The target was a NifU N-terminal domain-containing protein, from a family associated with iron-sulfur cluster assembly. Its site was a mostly helical surface, with leucine and tyrosine side chains flanked by charged residues.

Target sequence: MTEKSGQSDPLYRELILDHYKNPRNFGTLKDAASEAEDSNPLCGDEIKIGIKVKDSKIADVKYVCSGCAISTAGASLLSEYAKGKRLDDVRRLDRKFILKMLGINPGPARIKCALLPLKALKLAIYSYLGLKFKGTLGNP

Starting nanobody: QLQLVESGGGLVQAGGSLRLSCTASGSTLLMGWFRQGPGKEREFVAVINLLIDTTYYVDSVKGRFTISRDNAKNTLYLQMNSLKSEDTAVYYCAAVPPSDTTKSYWGKGTRVTVSS

Modelled complex:
């Protein structure tokens, strides 16, 4: 069997498996400054994210989720990355960052699974900041 | 193209230790080790995620192997302690560059033989 470069990278497969089986920062965040929920009705994935904020940075983040390996690993990886980051830097993260973090090039159905944790995290940040959401929170 | 050069393999008695090295020619986001034992398929050993500074190990090596990185030398290490005959394999370094996270690069491997 020949090893192919590009798609289905074996290192990223193991990374995703690890974060799926052993999600970091999993759980309910006690006394969260803000929480948000979101779901992907196409695959049934659900997530609830809570954050704590100190000095305009994410001081802590926890989530509970159910769903596919991509959305779970995405939540786990994103939570590890976001801790200690400035709110402004996290809310500007985009699709390209998420795909790089997961090492995937998905079709249209899988992209929504990959983006769900980022969308929920942005909702939590915008709720904390008191910003009115007028359709922009759903378009990361 | 990212090039990876492994070193540090050799013959060691069971219970002994070896340290493998892998030097990368450029920037990496993920680096890790796979191994292929005689007559077996290649299997995952350990990975370090340089984006978020986390590590992950296959269960059979947990507590015995430690993956680490020297960023100044662009070098990945695998410290292998309490070696068992089952650890006999060719060890391959693998890495994913930040420029294209859908592609991985591999070294030629370094042979580890654990005698009983």

No binder here was made or assayed; all structures and binding effects were computed. Positions were numbered sequentially along each chain, not by an antibody scheme, and all edits were to the binder. Each variant was compared with the working design, the best so far, which was initially the starting nanobody.

Introduced into the working design, L to R at position 30 produced a large predicted loss in binding. The leucine had rested against target L11, Y12 and L15; with arginine, the binder could not be placed reliably. A long, charged side chain probably fitted poorly into this hydrophobic patch, and the edit was dropped.

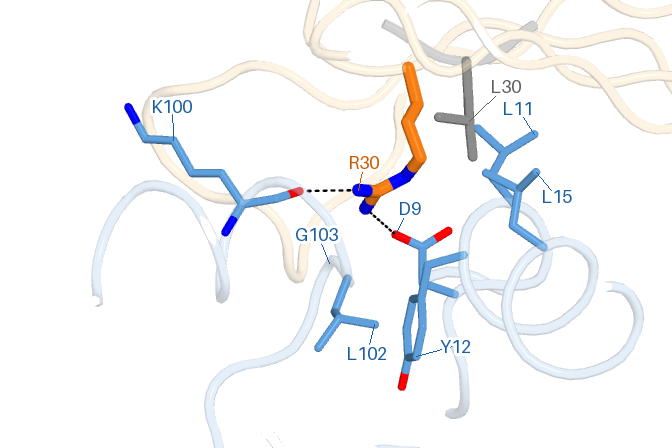
L to R at position 30, with the old side chain in gray, the new one in orange and target residues, including L11, Y12 and L15, in blue. Throughout, dashed lines are the polar contacts of just the one model drawn; the discussion ignores those that don't recur across predictions.

For K to E at position 103, the binding outlook was likely neutral. Both side chains only grazed target D9, which suggested that the charge mattered little at this fringe of the interface. Lysine stayed.

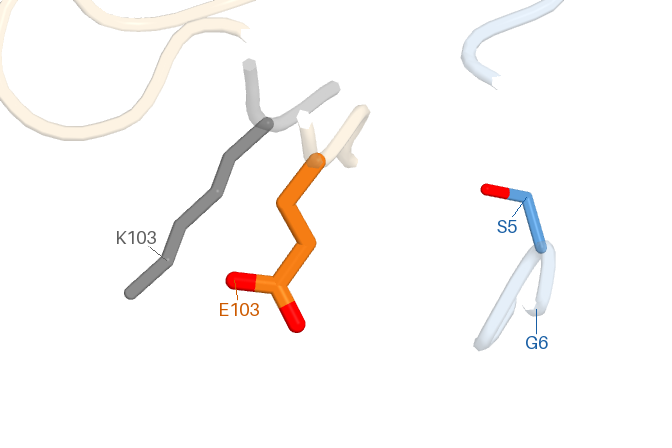
K to E at position 103, with target S5 and G6.

Tried V to F at position 96; binding dropped sharply, per model. Valine had sat against target L11 and Y12, and the variant had no dependable bound structure. Since both side chains are hydrophobic, the likelier problem was a lack of room for the ring. Valine was kept.

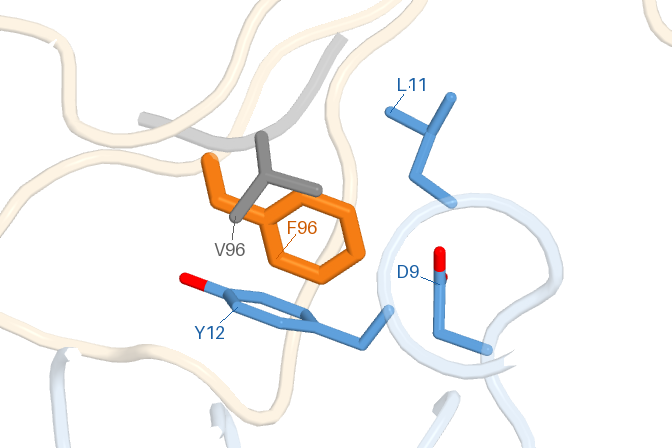
V to F at position 96, with target D9, L11 and Y12.

In the working design, L to V at position 30 produced no net change in predicted binding. Valine still met target L11, Y12 and L15, while binder V47 gained target L15 and binder V96 lost target L11. A smaller hydrophobic residue apparently served equally well, and the edit was not carried forward.

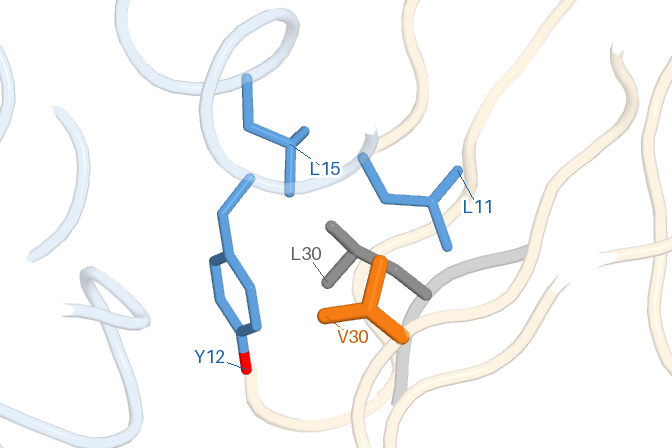
L to V at position 30, with target L11, Y12 and L15.

The predicted binding outlook for S to R at position 104 was strongly negative. Serine had hydrogen-bonded to target D9. Arginine might have paired with that acid, but no reliable complex emerged, perhaps because its long, charged side chain could not be accommodated. Serine remained.

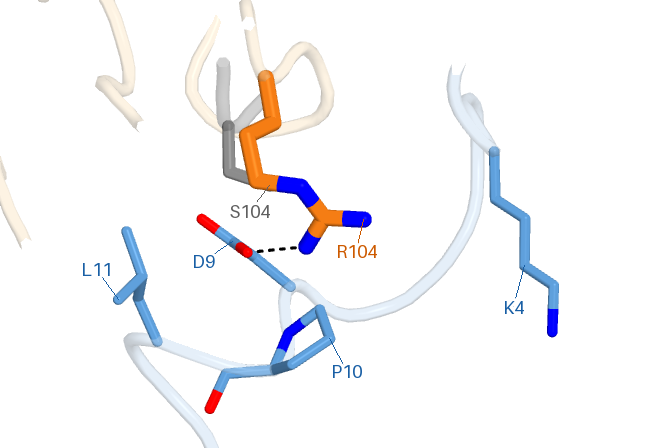
S to R at position 104, with target K4, D9, P10 and L11.

Tried L to Q at position 29, L to V at position 30 and N to D at position 49 together; modelled binding fell steeply. Binder L29 had touched target K100, and binder L30 and N49 had shared target L15. The variant's placement was too uncertain to assign contacts, and it was discarded. A negative charge beside L15 was a plausible cause, since the valine had been neutral alone, but the aspartate was never tried separately.

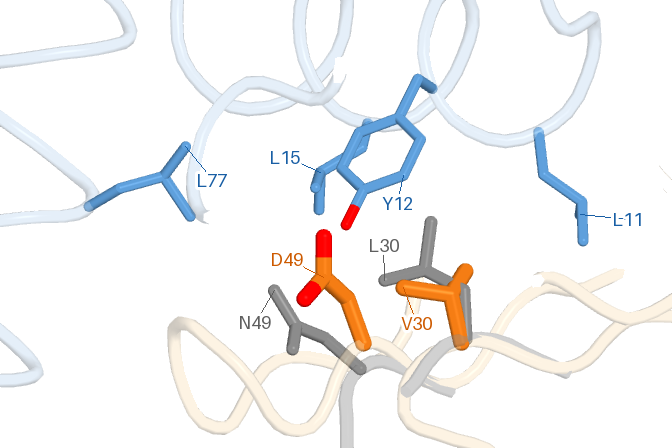
L to V at position 30 and N to D at position 49, laid onto the earlier design's pose, with target L11, Y12, L15 and L77.

Introduced into the working design, N to Y at position 49 produced a predicted gain in binding. Asparagine had reached only target L15. Tyrosine lay against target Y12, L15 and L77 and hydrogen-bonded to the backbone of target M101, although binder V96 lost target L11. The ring seemed to fill a hydrophobic space while its hydroxyl found a polar partner. This variant became the working design.

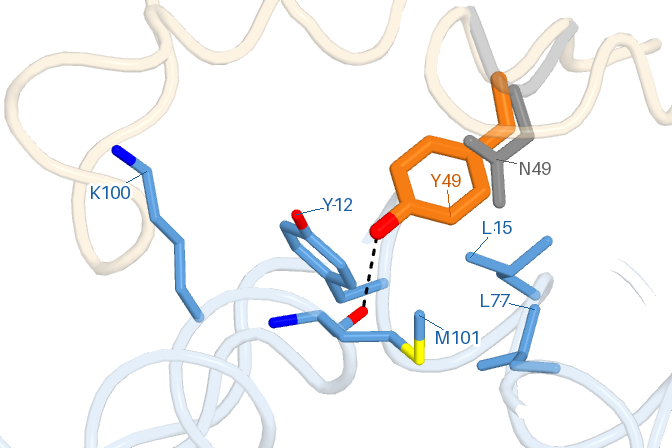
N to Y at position 49, with target Y12, L15, L77 and M101.

For P to H at position 98, the computed binding outlook was neutral. Histidine preserved the hydrogen bond from the binder's backbone to target K100 and added a side-chain bond to the same residue. That bond may only have replaced one to water. Proline was retained.

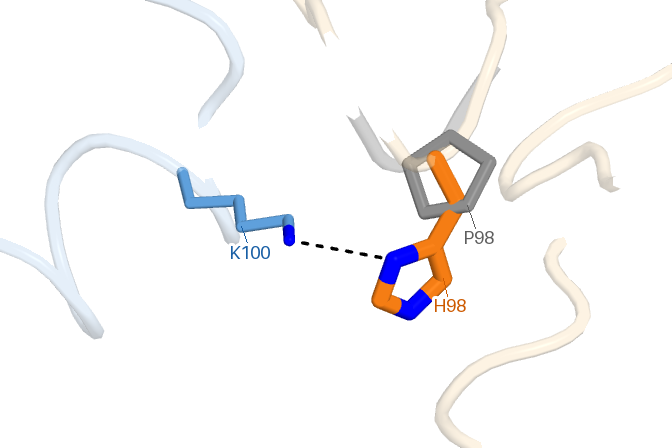
P to H at position 98, with target K100.

Tried K to T at position 103; binding held steady, per model. Lysine had no persistent partner in the working design, whereas threonine touched target K4. A contact so near the target's N terminus was perhaps too peripheral to matter, and the edit was left out.

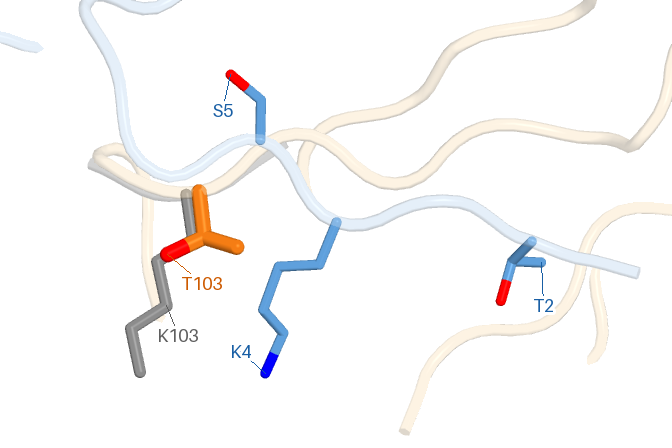
K to T at position 103, with target T2, K4 and S5.

Placed in the working design, I to L at position 52 produced a loss in predicted binding. Both isomers contacted target L77, E80 and Y81, but neighbouring binder L51 lost target M101. Moving the side-chain branch may have shifted the loop enough to loosen its fit. Isoleucine stayed.

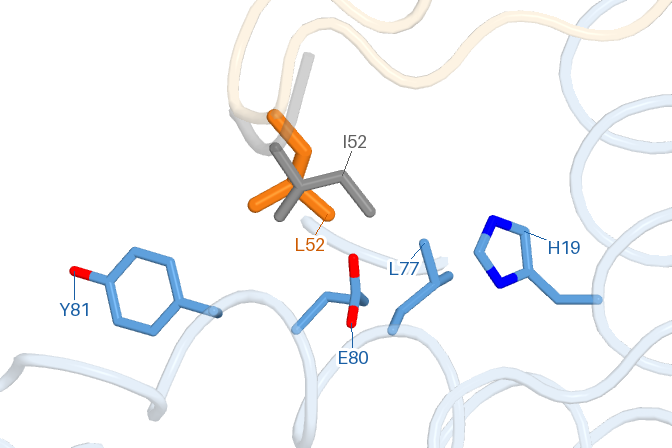
I to L at position 52, with target L77, E80 and Y81.

With S to Q at position 104, the predicted binding outlook was positive. Serine by now only skimmed target E3, D9 and P10. Glutamine lay along target D9, P10 and L11 and hydrogen-bonded to the L11 backbone, while binder W106 lost target P10. The neutral amide apparently supplied reach that serine lacked, without the size and charge of arginine. The edit joined Y49 in the working design.

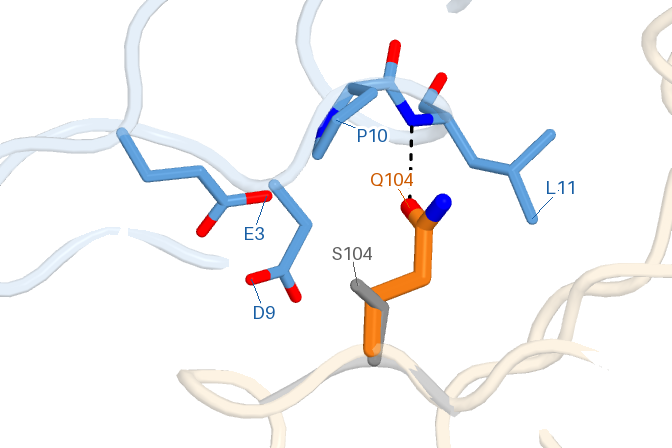
S to Q at position 104, with target E3, D9, P10 and L11.

Tried Y to L at position 49, L to F at position 51 and A to T at position 95; computed binding dropped heavily. Leucine at 49 held only target L15, giving up Y12, L77 and M101, including the backbone hydrogen bond. Phenylalanine at 51 traded target Y81 for K100, and position 95 still only brushed target L11. Binder I52 gained target M101 and binder T54 bonded to target E80, while binder V96 lost target D9. Removing the tyrosine was a reasonable suspect, but the effects could not be separated. No edit was kept.

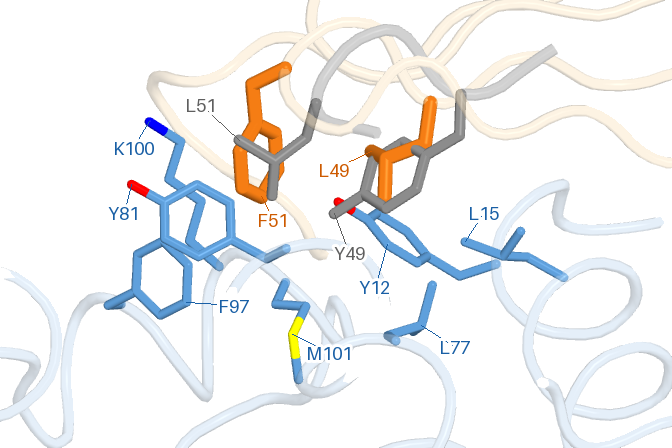
Y to L at position 49 and L to F at position 51, with target Y12, L15, L77, Y81, K100 and M101.

Introduced alone, L to Q at position 29 produced no net change in modelled binding. Leucine's contact with target K100 gave way to hydrogen bonds with target Y12 and the K100 backbone, and binder V96 lost target D9. The new bonds may have just repaid the lost packing and the cost of stripping water from the amide. The working design was unchanged.

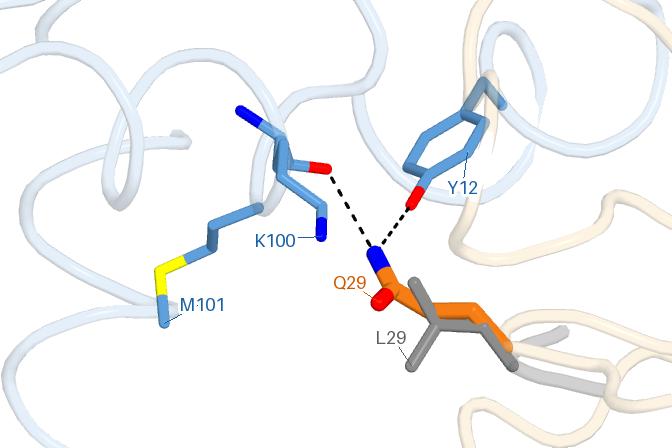
L to Q at position 29, with target Y12, K100 and M101.

For L to N at position 29, M to V at position 31 and Q to Y at position 104, the predicted binding outlook was strongly negative. Asparagine bonded to target Y12 but lost target K100, and position 31 remained marginal to target L11. Tyrosine touched target K4, D9 and P10 but gave up L11 and its backbone hydrogen bond. Binder T54, T55 and W106 gained contacts, while binder Y49, L51 and V96 lost target Y12, M101 and D9, respectively. Such widespread changes suggested a shift in how the binder sat, attributable to no single edit. The variant was set aside.

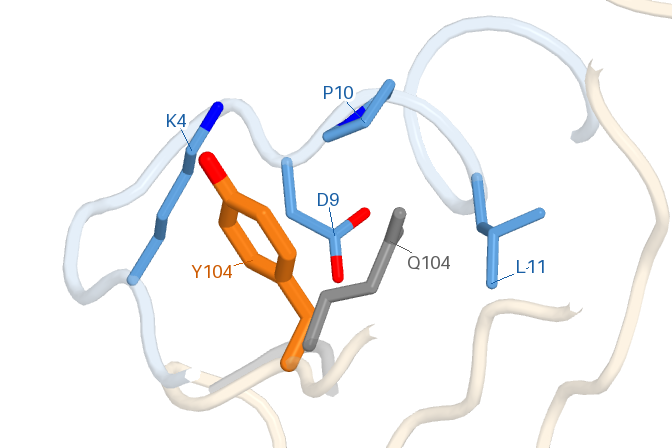
Q to Y at position 104, with target K4, D9, P10 and L11.

Tried L to Q at position 29, L to I at position 30 and T to S at position 54; binding rose, per model. Glutamine again bonded to target Y12 and the K100 backbone. Isoleucine reached target L15 as well as L11 and Y12, the pair that leucine held in the working design. Serine hydrogen-bonded to target H19, which threonine had only grazed. Because glutamine alone had been neutral, the gain probably involved one or both of the other edits. All three were carried forward.

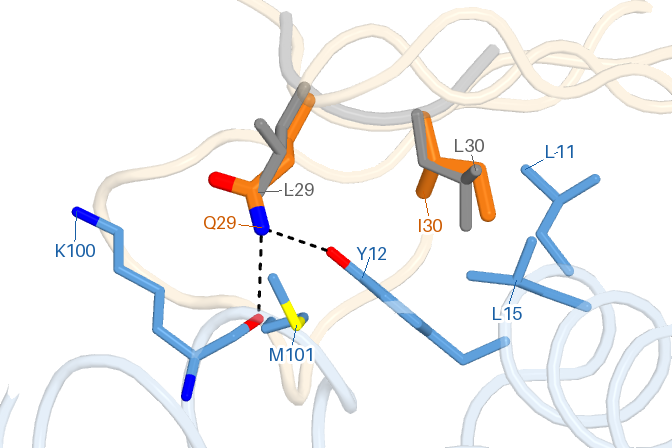
L to I at position 30 and L to Q at position 29, with target L11, Y12, L15 and K100.

That variant was the best overall, with a confidently modelled interface and predicted binding far better than at the start. It differed from the starting nanobody by Q29, I30, Y49, S54 and Q104.

Final sequence: QLQLVESGGGLVQAGGSLRLSCTASGSTQIMGWFRQGPGKEREFVAVIYLLIDSTYYVDSVKGRFTISRDNAKNTLYLQMNSLKSEDTAVYYCAAVPPSDTTKQYWGKGTRVTVSS

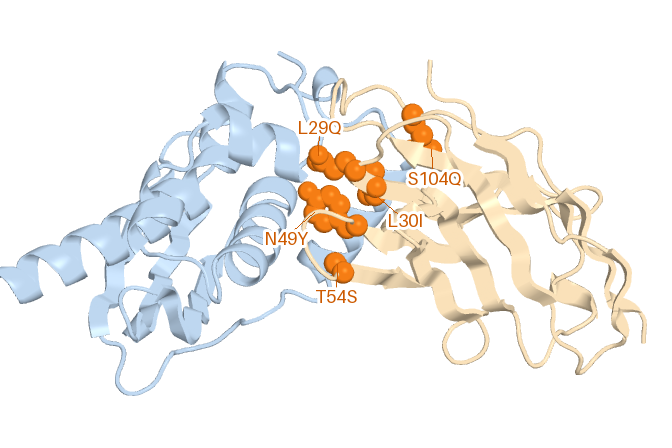
The final complex, with the target in pale blue, the binder in pale orange and side chains that differ from the start as orange spheres.

The predictions favored a binder that covered target L11, Y12 and L15 with well-fitted hydrophobic groups: an aliphatic residue at position 30, a compact valine at 96 and tyrosine at 49. Both gains traced to single edits, tyrosine at 49 and glutamine at 104, combined broader packing with a hydrogen bond to the target's backbone. Binder L51 and I52 covered the area around target Y81, with isoleucine preferred to leucine at 52. Glutamine at 29, isoleucine at 30 and serine at 54 were favored as a set, and the edits at 98 and 103 made little difference. The predictions argued against arginine at 30 or 104 and phenylalanine at 96 and, less certainly because they came with other edits, against aspartate or leucine at 49 and tyrosine at 104.